The starting design is an 88-residue minibinder that lays a sheet of strands against the helices of small ribosomal subunit protein bS20 from Nitrospirota.

Target: MKRARQALKRNLHNKAIRSGVKTVIKKVETATASGNREDAGKSLIKAVKALNKAASKGVIPKNTASRNISRLTRKVNALQPRADLSQAGAA

Starting design: SDDGELSISYLRDGDELVPVEIIRYPNVLMLSMRLRSRAQAERFAARLQAMLIREARREGQRVRARDVLAFIDEEGGRYTVYALYRKQ

A model of the two together, with the target as the first chain:
Amino acid sequence: MKRARQALKRNLHNKAIRSGVKTVIKKVETATASGNREDAGKSLIKAVKALNKAASKGVIPKNTASRNISRLTRKVNALQPRADLSQAGAA
Amino acid sequence: SDDGELSISYLRDGDELVPVEIIRYPNVLMLSMRLRSRAQAERFAARLQAMLIREARREGQRVRARDVLAFIDEEGGRYTVYALYRKQ
Repeated sequence: MKRARQALKRNLHNKAIRSGVKTVIKKVETATASGNREDAGKSLIKAVKALNKAASKGVIPKNTASRNISRLTRKVNALQPRADLSQAGAA
Repeated sequence: SDDGELSISYLRDGDELVPVEIIRYPNVLMLSMRLRSRAQAERFAARLQAMLIREARREGQRVRARDVLAFIDEEGGRYTVYALYRKQ
């Protein structure tokens, strides 16, 4: 009885965490599609923190968190802001 | 322990030591520091990137400056400089 109740509570908590993880991933993809490197970076930081927190709580596998972080980081790093005047505008 | 290892280092700004959070995730190295203004954050962005590159090289990574994402996040009147690198 008590073990079943704790399992139900853990499952509801885990569902909320998984939903939040999906949300932060979508935000990175949306911000990346916008082409704004700073906005994509802000979203990536939130996703990295959320994915690693979910993995530390055992809600998602550690390898799943790592694969998603690598994928999202590549997307953001591949973003090429032609208008980044702090780096290339003076040239 | 957690998936990431947190440690604290410092960068000097005049007479002040400003904390740098270093988080070592399995496939990501992330550094951050909180600053008082955008101008201060802009001064520290290159230093934070250089610190990240040194840390990544200590881990045997072949890192180039172009592989490091560095940017400033403004939220609630606070400025955070981030530097982030995906390990190869």

The binder's Met30, Phe71, Tyr82 and Leu84 gather around target Leu44 and Ile45. Binder Tyr25 meets target Val48 and Asn52, and binder Leu69 rests on target Val76. All structures and mutation effects here are computed predictions, not measurements. Each variant is built on, and compared with, the best design so far, called the incumbent.

Q: Should I prioritize N27H when choosing which binders to make?

A: No, predicted binding falls. Loop residue Asn27 only brushes target Ser66 and Ser70. Histidine settles against Ser66, and binder Tyr25 reaches target Lys49, but these added contacts do not explain the decline.

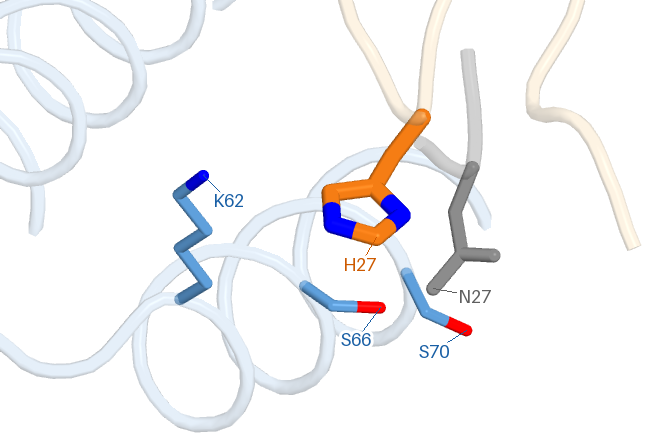
N27H near target Lys62, Ser66 and Ser70, with the old side chain gray, the new one orange and target residues blue. Each close-up shows one of several predicted models, with close polar atoms joined by dashes; the discussion ignores those that don't recur across predictions.

Q: After S1A, how well does this binder bind?

A: About as well as before, by prediction. Ser1 grazes target Lys62, while alanine finds no lasting partner, suggesting that the serine contributes little.

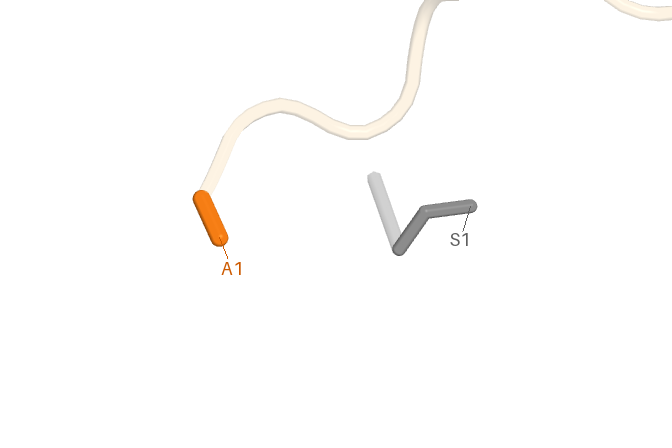
S1A, with the old binder laid onto the new pose.

Q: Is the L69M+F71Y variant predicted to be the better binder?

A: No, it is predicted far worse. On one binder strand, Leu69 covers target Val76 and Phe71 covers target Gly41, Lys42 and Ile45. The variant cannot be placed reliably, so its contacts are unknown, and neither mutation can be blamed alone.

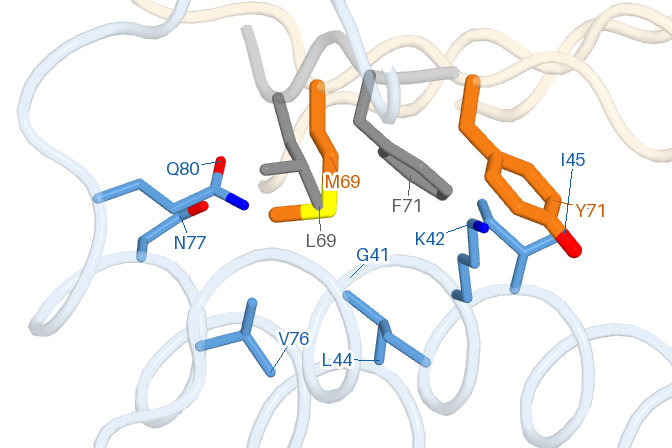
L69M+F71Y with target Gly41, Lys42, Ile45 and Val76.

Q: Is this binder worse than the incumbent after Y25L+F71L?

A: No, it is expected to bind about the same. Leu25 gives up tyrosine's packing on target Val48 and Asn52, while Leu71 keeps target Gly41 and Ile45 but loses Lys42. The binder shifts, and new contacts, including a backbone hydrogen bond between its Asn27 and target Ser66, may compensate.

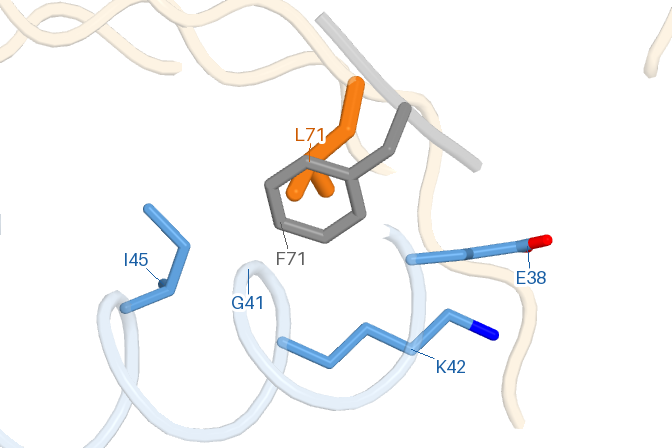
F71L with target Glu38, Gly41, Lys42 and Ile45.

Q: In which direction, if any, does A70V move binding?

A: Upward: predicted binding improves, and this variant becomes the incumbent. Ala70 hardly reaches target Arg37, whereas Val70 makes backbone hydrogen bonds with target Arg37 and Gln80. Valine's branched side chain favors strands, so it may steady the backbone for these bonds.

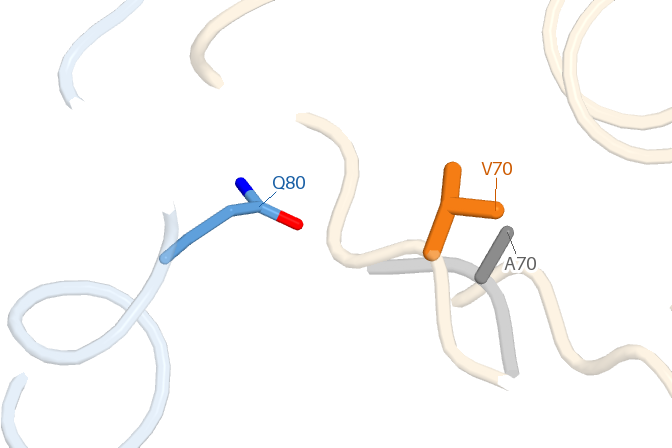
A70V beside target Gln80.

Q: Does R86H deserve priority among binders to make?

A: Not particularly; predicted binding is unchanged. Arg86 hydrogen-bonds to target Ser70 but sits near the like charge of target Arg74. Histidine gives up both and lies against target Ile69, Ser70 and Thr73, possibly an even trade.

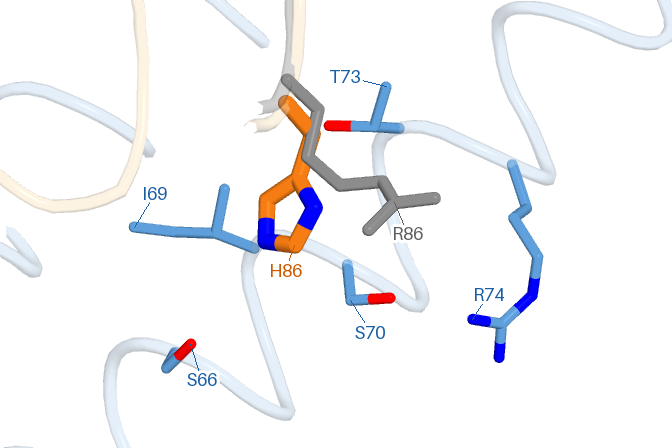
R86H with target Ile69, Ser70, Thr73 and Arg74.

Q: How well does the binder bind after D2T+V68H?

A: It is modelled to bind much as before. Thr2 lacks the salt bridge from Asp2 to target Lys62. Val68 skims target Gln80, while His68 gains a backbone hydrogen bond with target Asn77. These loop changes may cancel, or both may matter little.

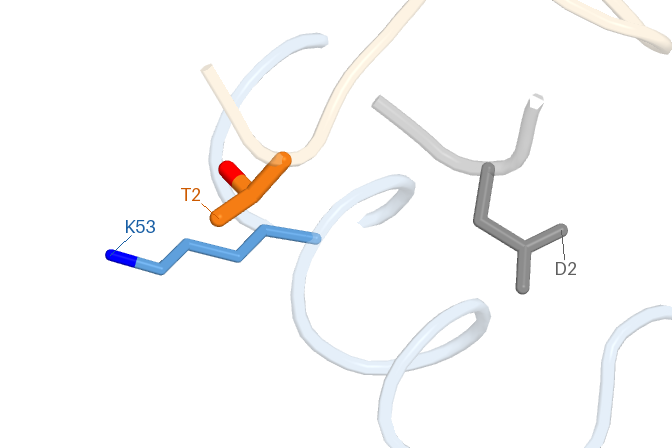
D2T near target Lys53, with the old binder laid onto the new pose.

Q: Is L69N predicted to give the better binder?

A: No, it is predicted far worse. Leucine's nonpolar contact with target Val76 gives way to hydrogen bonds with target Asn77, and binder Phe71 loses target Lys42. Polar bonds seem a poor substitute for a hydrophobic side chain on this strand.

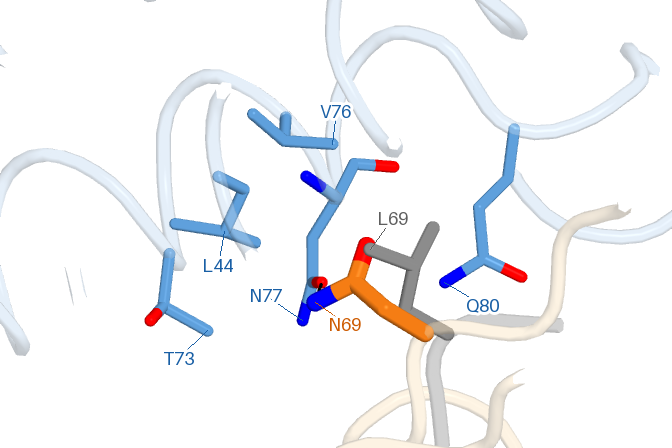
L69N with target Leu44, Val76 and Asn77.

Q: Does F71M leave this binder worse than the incumbent?

A: Yes, computed binding is far worse. Methionine keeps target Gly41 and Ile45 but loses Lys42, and binder Met30 comes off Ile45. Leucine also lost Lys42 in the tolerated Y25L+F71L pair, so that contact is an incomplete explanation; methionine's flexibility may add a cost.

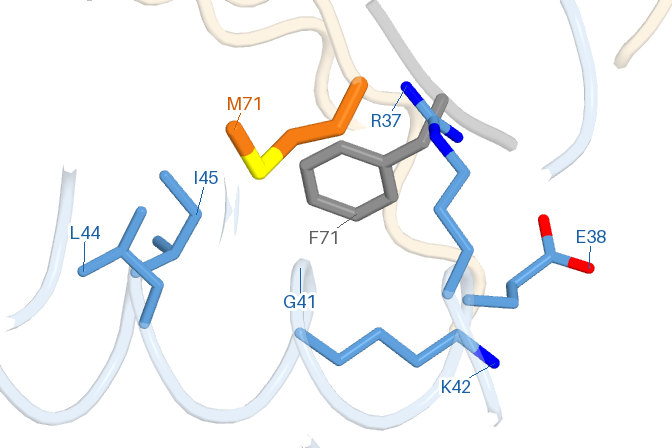
F71M with target Gly41, Lys42 and Ile45.

Q: Which way, if at all, does binding change with R86A?

A: Upward: predicted binding improves, and R86A joins A70V in the incumbent. Alanine still touches target Ser70 and Thr73 without placing a positive charge by target Arg74, and binder Asn27, Val28 and Leu69 gain contacts. Histidine also relieved the repulsion without benefit, so small size probably matters too.

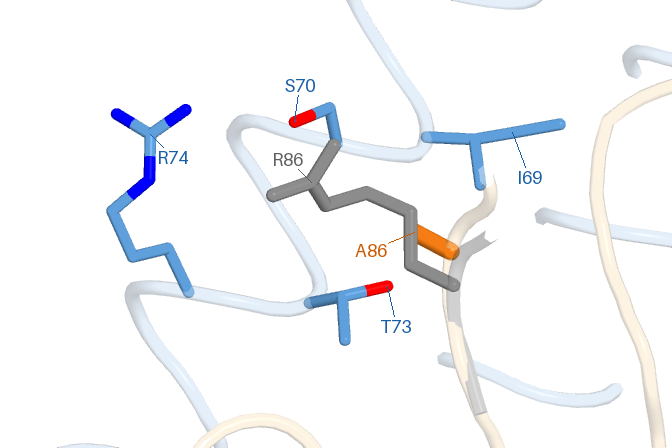
R86A with target Ile69, Ser70, Thr73 and Arg74.

Q: Should I prioritize S1Y?

A: There is no particular reason to; expected binding is unchanged. Serine glances off target Lys53, whereas tyrosine leans on target Lys62. Binder Asp3 loses its hydrogen bond to target Ser56, perhaps offsetting the gain.

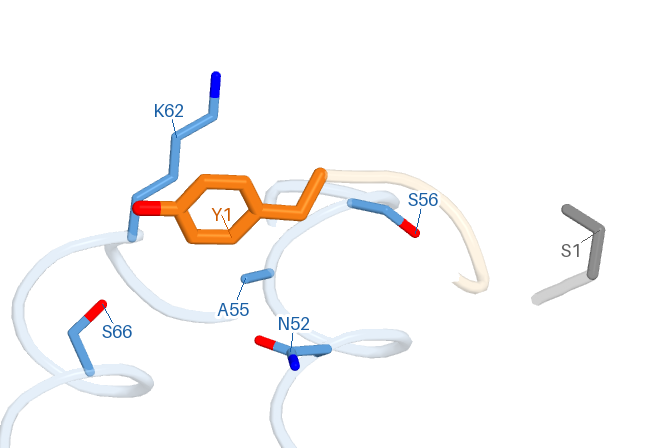
S1Y near target Ser56 and Lys62, with the old binder laid onto the new pose.

Q: After Y25L+N27L, how well does this binder bind?

A: Far less well, by prediction. Leu25 loses the ring's packing on target Val48 and Asn52. Leu27 still touches target Ser66 but cannot make the hydrogen bonds that Asn27 now forms with Asn52 and Ser66, and the pose moves. Y25L was tolerated in another pair, which casts suspicion on N27L without isolating it.

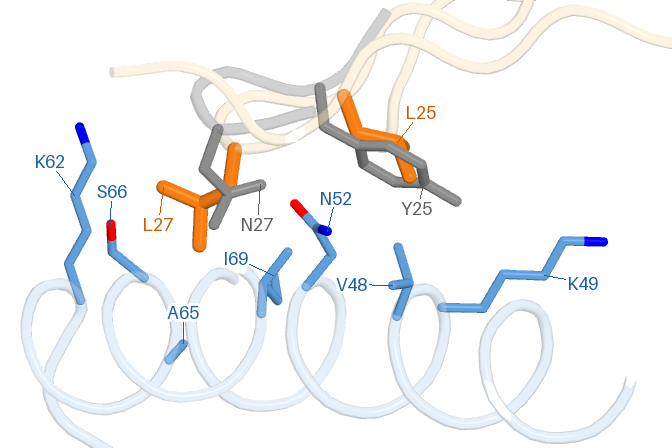
Y25L+N27L with target Val48, Asn52 and Ser66.

Q: Is the V28A+E42S variant predicted to be the better binder?

A: Yes, it is predicted better, and both mutations enter the incumbent. Ala28 eases away from target Val48 and Ile69, while binder Met30 gains Val48. On the binder's helix, Glu42 has no steady partner, but Ser42 hydrogen-bonds to target Asp84. Less crowding, removal of an acid near Asp84, or both could be responsible.

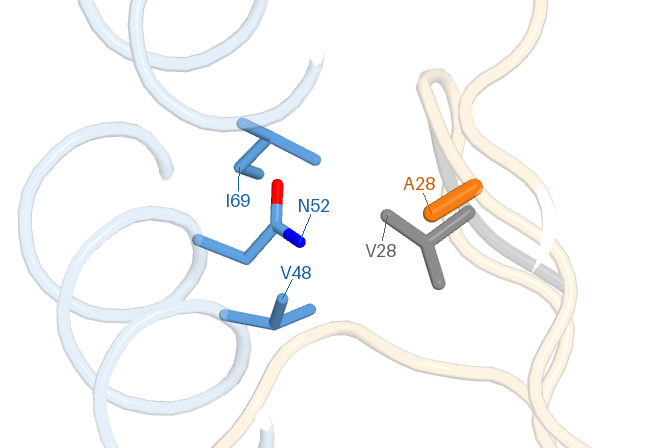
V28A with target Val48, Asn52 and Ile69.

Q: Is the binder worse than the incumbent after D3A?

A: No, modelled binding is about the same. This loop position exchanges contact with target Ser56 for target Asn52, so its charge appears dispensable.

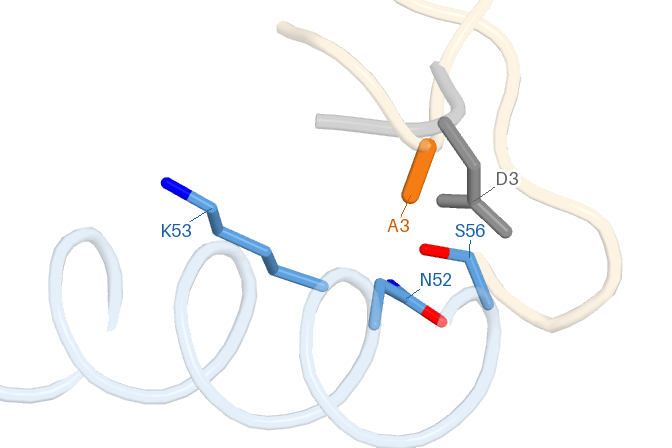
D3A with target Asn52, Lys53 and Ser56.

Q: In which direction, if any, does L84S move binding?

A: Downward: predicted binding deteriorates sharply. Strand residue Leu84 presses on target Leu44, whereas the small, polar serine only grazes target Val48. The pose shifts and binder Asn27 loses its bond to target Ser66, suggesting that the leucine is a hydrophobic anchor.

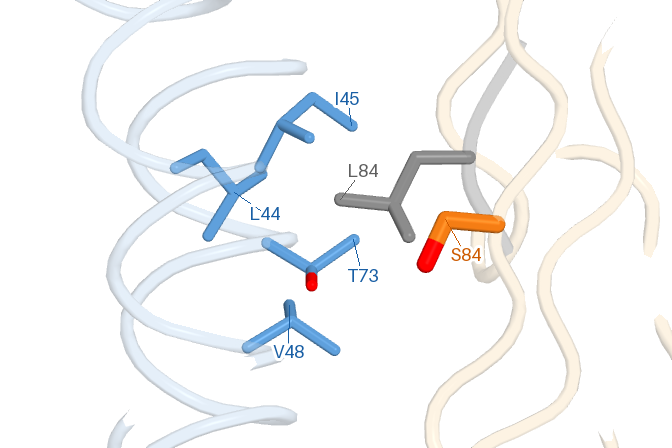
L84S with target Leu44, Ile45, Val48 and Thr73.

Q: Should Y25E be a priority to make?

A: No, predicted binding falls. Glutamate hydrogen-bonds to target Asn52 but abandons tyrosine's contact with target Val48. Leucine also lost that contact in a tolerated pair, so the trouble may be a charge beside a nonpolar patch.

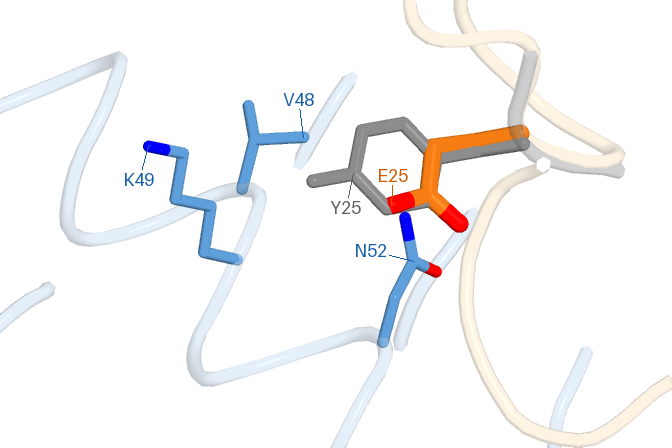
Y25E with target Val48, Lys49 and Asn52.

Q: How well does the binder bind after A28I?

A: It is expected to bind far less well. Alanine lightly touches target Val48 and Ile69, while isoleucine presses on target Ile69, Ser70 and Thr73. The extra bulk appears to displace the sheet, as binder Tyr25, Asn27 and Met30 lose contacts with target Val48, Asn52 and Ile45, respectively.

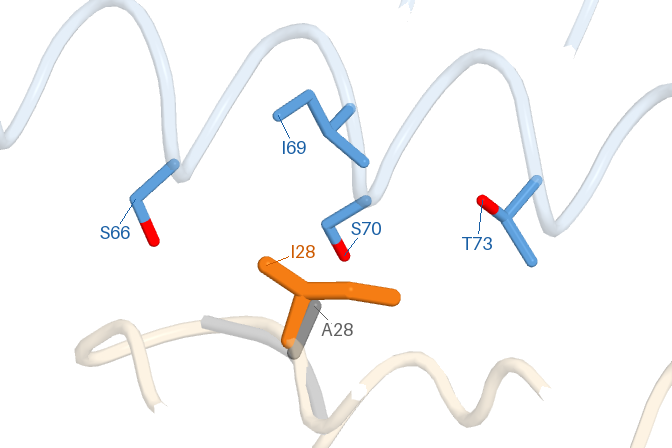
A28I near target Ile69, Ser70 and Thr73, with the old binder laid onto the new pose.

Q: Is the S1D variant predicted to be the better binder?

A: No, it is predicted comparable. Ser1 has no stable contact here, and aspartate scarcely reaches target Lys53, probably too loosely for the opposite charges to help.

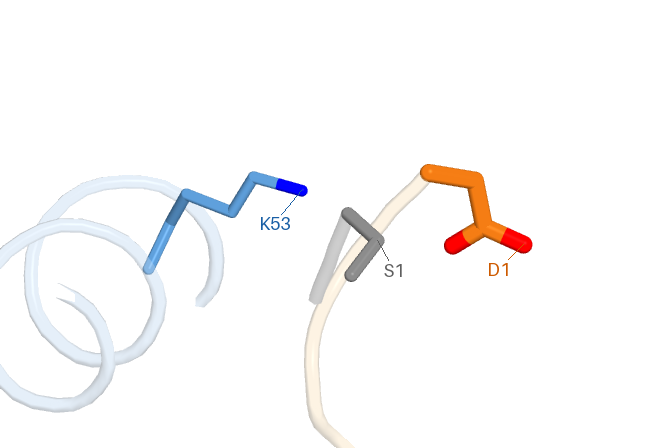
S1D beside target Lys53.

Q: Does D67K leave this binder worse than the incumbent?

A: No, computed binding is about the same. Both side chains merely skim target Asn77 from a loop, which may be why reversing the charge matters little.

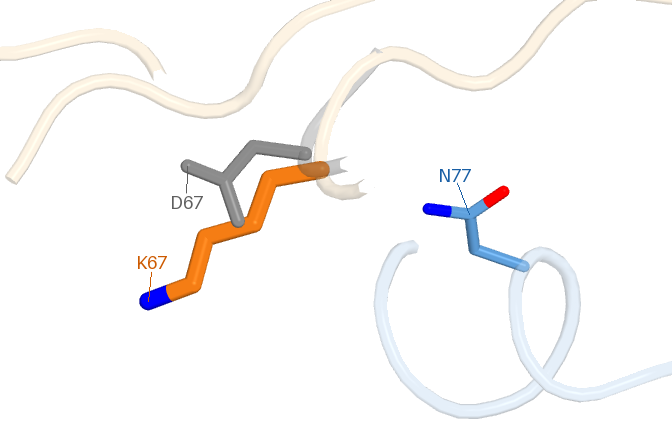
D67K beside target Asn77.

The best design carries V28A+E42S+A70V+R86A. It is predicted to bind far better than the start, with a confidently modelled interface.

Final design: SDDGELSISYLRDGDELVPVEIIRYPNALMLSMRLRSRAQASRFAARLQAMLIREARREGQRVRARDVLVFIDEEGGRYTVYALYAKQ

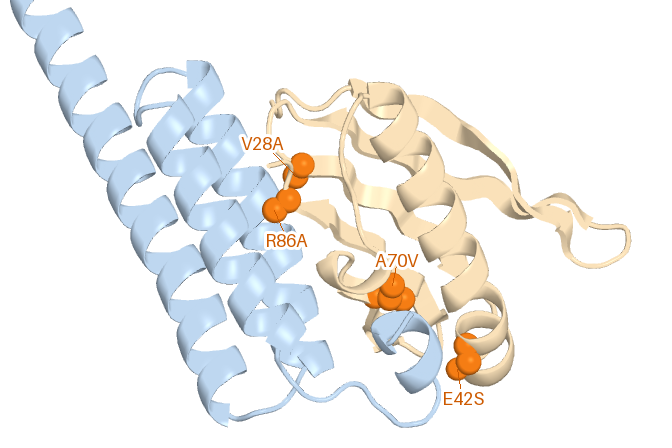
The final complex, with the target pale blue, the binder pale orange and side chains that differ from the start as orange spheres.

The predictions favor a hydrophobic sheet face, with binder Leu69 on target Val76, binder Leu84 on target Leu44, and binder Phe71, Met30 and Tyr82 around target Ile45. Alongside it, they favor binder Tyr25 over target Val48, and binder Asn27 hydrogen-bonding to target Asn52 and Ser66. The binder does better with a strand-forming valine at 70 and a small, neutral residue at 86. Its Ala28 and Ser42 are supported only as a pair.

On the binder, the predictions argue against polar residues at 69 or 84, methionine at 71, glutamate at 25, histidine at 27 and isoleucine at 28, as well as the pairs L69M+F71Y and Y25L+N27L. The mutations tried at its first three residues and at loop positions 67 and 68 make little predicted difference.